A nanobody against a fibronectin type III domain

The surface this nanobody covers lies on a fibronectin type III domain from Eubacteriales. It consists of a strand near the start of the target chain and a hairpin near its end, which together offer exposed backbone for hydrogen bonding and a patch of small hydrophobic side chains.

The target sequence is: MLSGGKDQIACTVATSVKVTGLKATALSKGRIQLKWTGYPTNYKNGYSRYVIEYKTSAKGAYKRLKLSGDSNGSYTLKSLKKGKTYYFRIRSYVKDTNSYVKAYSSYSKVLKIKAK

The starting nanobody is: QVQLQESGGGLVQAGGSLRLSCAASGSLSSIPVMGWYRQAPGKQRELVAAIRYSGTAKYANSVKGRFTISRDNAANTVYLQMNSLKPEDTAVYYCNVVQVSKSGGLYYYWGQGTQVTVSS

The two are predicted to dock like this:
Amino acid sequence: MLSGGKDQIACTVATSVKVTGLKATALSKGRIQLKWTGYPTNYKNGYSRYVIEYKTSAKGAYKRLKLSGDSNGSYTLKSLKKGKTYYFRIRSYVKDTNSYVKAYSSYSKVLKIKAK
Amino acid sequence: QVQLQESGGGLVQAGGSLRLSCAASGSLSSIPVMGWYRQAPGKQRELVAAIRYSGTAKYANSVKGRFTISRDNAANTVYLQMNSLKPEDTAVYYCNVVQVSKSGGLYYYWGQGTQVTVSS
Repeated sequence: MLSGGKDQIACTVATSVKVTGLKATALSKGRIQLKWTGYPTNYKNGYSRYVIEYKTSAKGAYKRLKLSGDSNGSYTLKSLKKGKTYYFRIRSYVKDTNSYVKAYSSYSKVLKIKAK
Repeated sequence: QVQLQESGGGLVQAGGSLRLSCAASGSLSSIPVMGWYRQAPGKQRELVAAIRYSGTAKYANSVKGRFTISRDNAANTVYLQMNSLKPEDTAVYYCNVVQVSKSGGLYYYWGQGTQVTVSS
């Protein structure tokens, strides 16, 4: 419990937040717009960002898309194959610029949508 | 919570050696970085050395070639071998642990400090 209490007190650097509210809209010409709750942030000793993962089958490896700091809770994938089904998930991470360590949240629920 | 137990400080003559140890215990998850900081009277706390789980180390310029950091990943213990000590090395030395939790938290833990005094 509190053995040696003063030296067990954690200094929280940051905590990544699980993404909720992930939604997708199939747009024309092979585009899919993703929206979610949360924005990239900067703070004194670090930042938070988002990673989208997607694939074209229920089985198989996800492809990774790291988002920049200007994503604003939205991202539109382009050049997708019309009629093809895509599986999306997203997570956040925080990065400590002092130690260069990252801490990732769990993934969102997987979202399935067909491109049109 | 993580508990840190530091040891190995003390009084030593200039040119001598000391070895600091810091063992981490408790609710241990990923500990990607461990290290040592020091603070002399009237000065800011400064990094002395840090070491990654991989064994990659970095050092303050003032201690390069004299100090060696190492870690035992199985024991969650970090060491600082301090050779060719100078009076300028006199400070309280603090163990530092960086922890990443499964829920995405990133935390620093600090030891209570151990005094190192180097006499001329």

All structures and outcomes here come from computational assessment of the interface, and none from experiment.

At the start, the binder's CDR3 loop runs along the target strand, pairing backbone to backbone: G104 with target S16, L106 with target V13 and A14, and Y108 with target C11. Binder P32, V33 and V98 gather around V101 of the target hairpin. Each mutant is made from the best design so far.

The double mutant V98A/Y109A scores far below the starting design. Binder V98 rests against target V101 and binder Y109 against target A10, and with both cut to alanine no reliable complex is predicted. Lost hydrophobic contact is a likely cause, though the two effects cannot be separated.

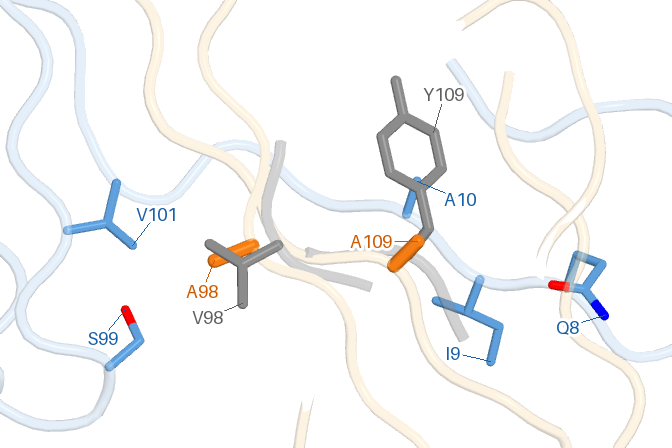
V98A/Y109A, with old side chains in gray, new ones in orange, and target Q8, I9, A10, S99 and V101 in blue. Throughout, dashed lines are the polar contacts of just the one model drawn; the discussion ignores those that don't recur across predictions.

G105R also scores far below the start. The glycine only grazes target A14, T15 and A103, and the arginine mutant has no dependable placement. There may be too little room for a long, charged side chain.

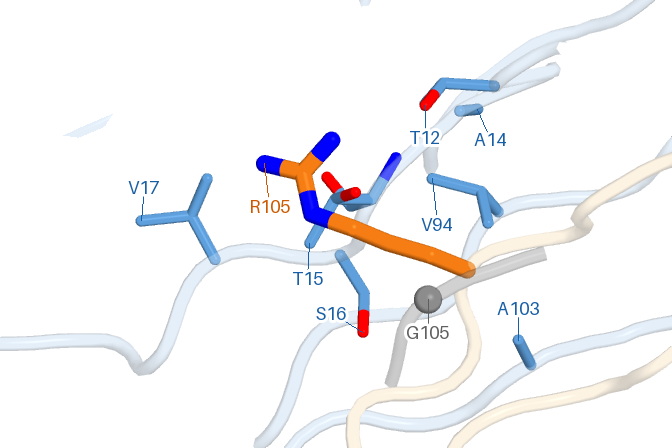
G105R, overlaid on the earlier pose, near target A14, T15 and A103.

With G104D, the design scores far below the start and no longer docks convincingly. The glycine backbone hydrogen bonds to target S16, and aspartate may hinder the loop shape this requires.

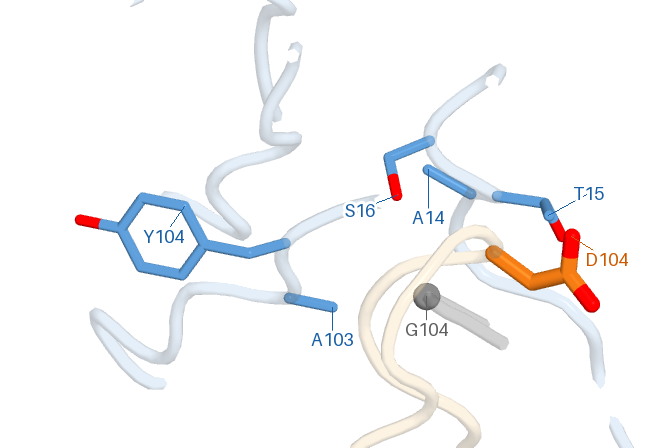
G104D, overlaid on the earlier pose, near target T15, S16 and Y104.

L106Y scores far below the starting design. Leucine sits between strand and hairpin, against target V13, V94, D96, V101 and A103. Tyrosine yields no trustworthy pose, probably because its ring is too large for this pocket.

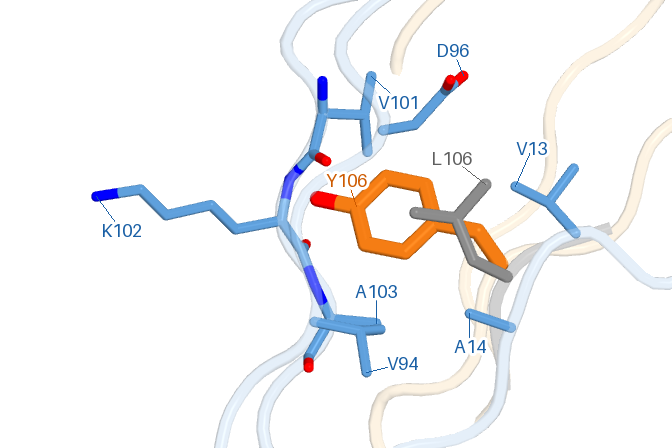
L106Y, overlaid on the earlier pose, among target V13, V94, D96, V101 and A103.

G105S/Y107L scores above the start, and both mutations are carried forward. Serine adds a hydrogen bond to target T15, while leucine covers target A10 and T12 as tyrosine did. The binder's N-terminus also engages, with Q1 and Q3 meeting target D7 and V2 pairing with the backbone of target Q8. A small hydroxyl side chain plausibly suits the neighbouring threonine, but neither mutation can be credited alone.

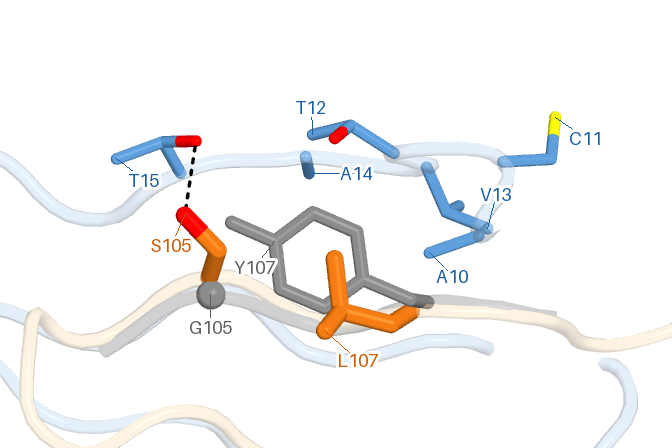
G105S/Y107L along target A10 to T15.

L107F/Y109G scores below the best design so far. Phenylalanine keeps target T12 but loses A10, and glycine gives up the tyrosine's packing against target Q8, I9 and A10. The new N-terminal contacts vanish too. The missing ring at binder position 109 may matter, although either mutation could be responsible.

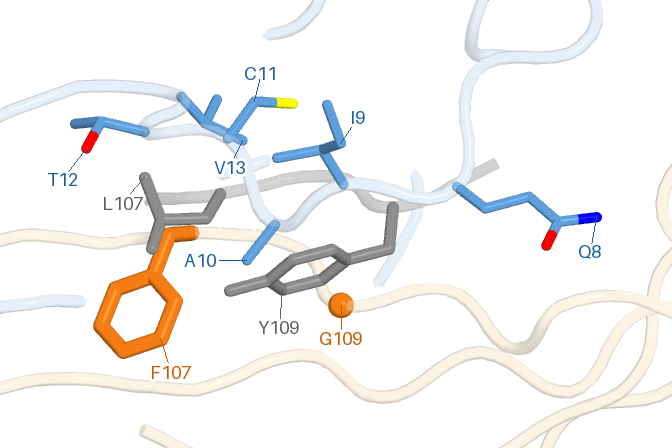
L107F/Y109G along target Q8 to V13.

L107V scores below the best design so far. Valine seems too short to lie across target A10 and T12 as leucine does, and merely brushes the strand. Binder L4 and W110 gain backbone hydrogen bonds, but binder Q3, K58 and Y109 lose contacts.

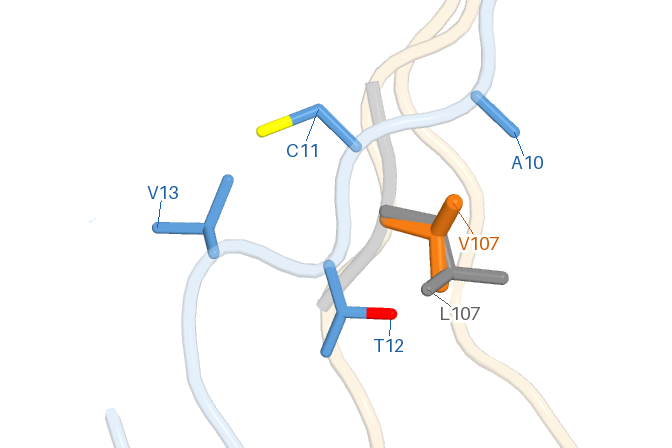
L107V beside target A10 to V13.

The L106I mutant scores above the best design so far and takes its place. Isoleucine preserves the backbone bonds to target V13 and A14 and extends the packing to target K95, K102 and A103, while binder S105 settles against target T15. Either the fuller fit or the preference of beta-branched residues for strand conformations could explain the gain.

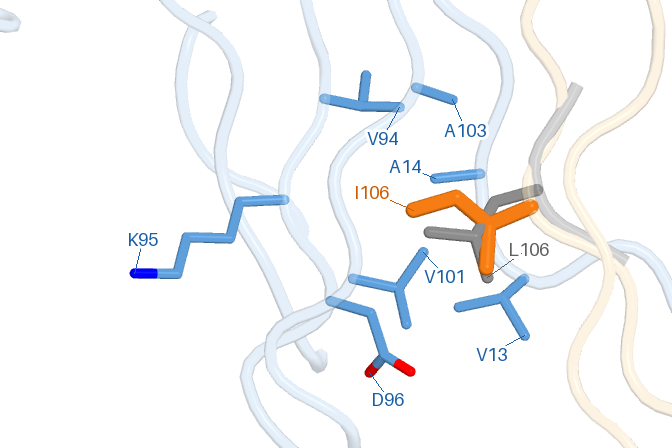
L106I among target V13, V94, K95, D96, V101 and A103.

I106V scores about level with the best design so far, so isoleucine stays. Valine retains the backbone bonds but packs only against target V13, while binder V98 picks up target S99. That so much packing can go without clear cost suggests that beta-branching matters more here than filling the pocket.

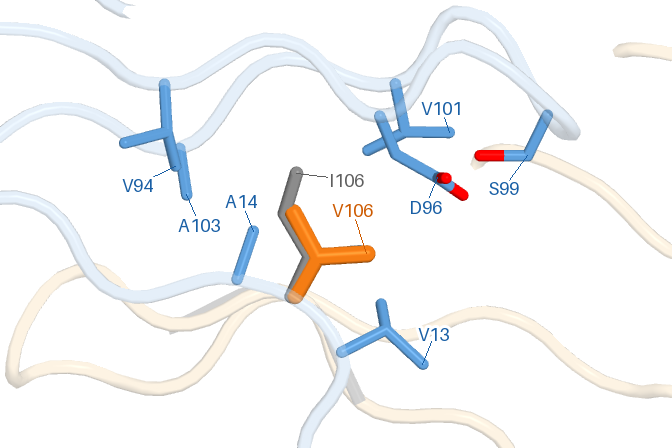
I106V among target V13, A14, V94, S99 and V101.

Y109F scores neither clearly above nor below the best design so far, and is not kept. Both rings lie against target Q8, I9 and A10, so the tyrosine hydroxyl appears dispensable.

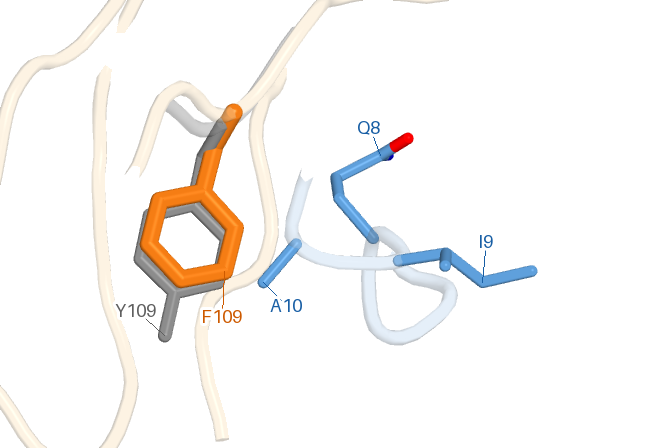
Y109F beside target Q8, I9 and A10.

With S105L, the mutant scores far below the best design so far. Leucine still touches target T15 but loses the hydrogen bond, and binder Q1 and Q3 stop packing against target D7. Together with G105R, this suggests the position needs a small residue, preferably one able to hydrogen bond.

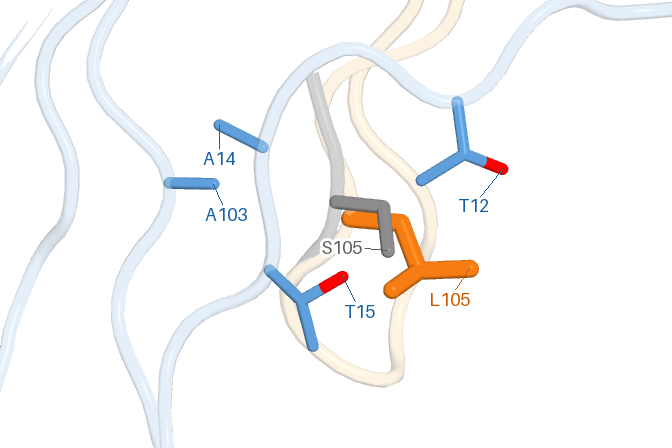
S105L near target T12, A14, T15 and A103.

R52Y/Y109Q scores below the best design so far. In CDR2, arginine only skims target Y100, whereas the new tyrosine hydrogen bonds to the backbone of target S99. Glutamine at 109 keeps target Q8 and A10 but loses I9. Binder L4 and V98 gain contacts, while binder Q1, V2 and Q3 lose some. As with Y109G, removing the ring coincides with a looser N-terminus, though neither mutant isolates that change.

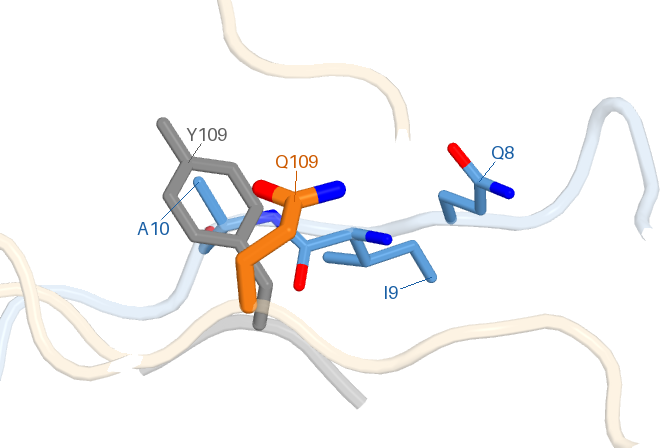
Y109Q beside target Q8, I9 and A10.

S29F/I106L scores far below the best design so far. Returning to leucine forfeits packing against target V94, K95 and K102; binder L107 also loses target A10, and binder Y109 loses target I9. Leucine has already scored below isoleucine, so it probably accounts for part of the drop. Binder position 29 has no stable target contact in either form, leaving any effect of S29F unexplained.

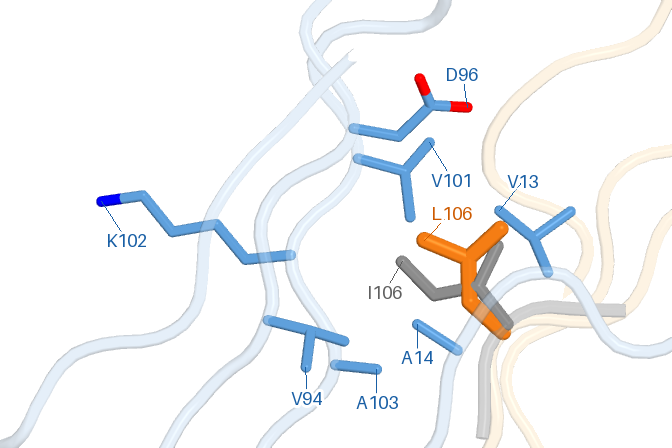
I106L among target V13, V94, D96, V101, K102 and A103.

I106D scores far below the best design so far, with no credible complex predicted. Aspartate would put a negative charge where isoleucine meets target V13, V94 and V101, right beside the acidic target D96. Both burial and repulsion are likely to be costly.

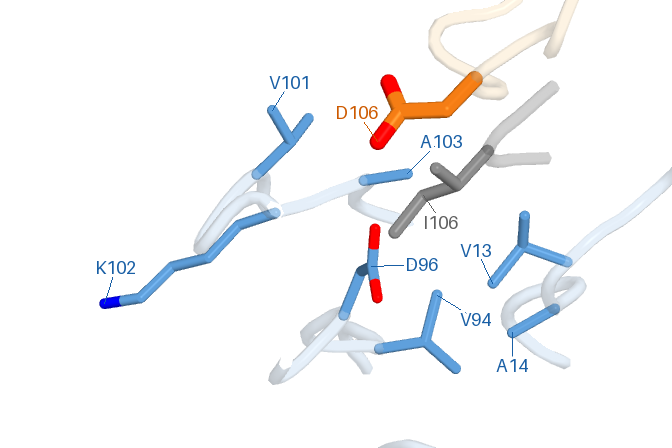
I106D, overlaid on the earlier pose, among target V13, V94, D96 and V101.

V33S scores above the best design so far and is adopted. This CDR1 residue shifts its contact from target V101 to S99, at the polar tip of the hairpin. Target N98 gains a hydrogen bond from binder Y37 and packing from binder L47, while its backbone loses a bond to binder K58. The smaller, polar serine may let the tip settle against the nanobody framework.

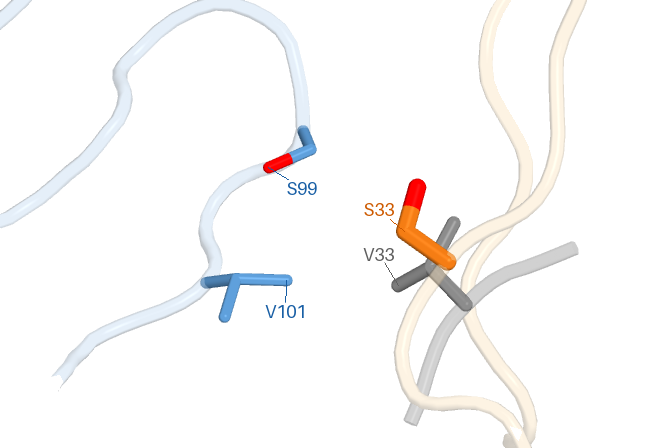
V33S beside target S99 and V101.

Y108W scores far below the best design so far. Like tyrosine, tryptophan pairs with the backbone of target C11, lies against target V13 and D96, and hydrogen bonds to D96; it also reaches target N45. These contacts do not explain the drop, though the larger ring may strain the fit.

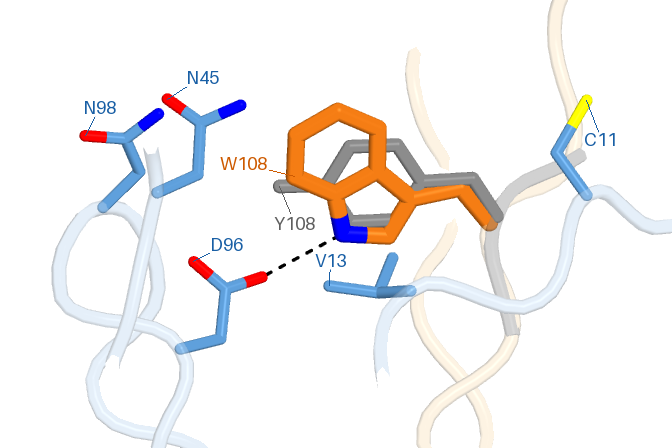
Y108W among target C11, V13, N45, D96 and N98.

The best design overall carries V33S/G105S/L106I/Y107L. It scores far above the start, and its interface is predicted with confidence.

Its sequence is: QVQLQESGGGLVQAGGSLRLSCAASGSLSSIPSMGWYRQAPGKQRELVAAIRYSGTAKYANSVKGRFTISRDNAANTVYLQMNSLKPEDTAVYYCNVVQVSKSGSILYYWGQGTQVTVSS

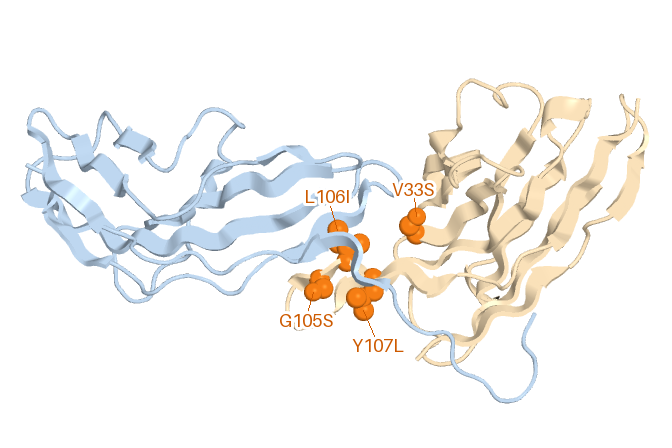
The final complex, with the target in pale blue, the binder in pale orange, and the side chains of V33S/G105S/L106I/Y107L as orange spheres.

The predictions favor a binder whose CDR3 pairs with the target strand through the backbone at positions 104, 106 and 108. Along this loop they prefer glycine at 104, a small residue such as serine at 105, a beta-branched hydrophobic residue (isoleucine or valine) at 106, leucine over valine at 107, tyrosine at 108, and tyrosine or phenylalanine at 109. Around that core, they favor serine at binder position 33, the framework against the hairpin tip, and the N-terminus along target D7 and Q8. They argue against aspartate at binder 104 or 106, long side chains at 105, tyrosine at 106 and tryptophan at 108, and, less certainly, against removing the ring at 109.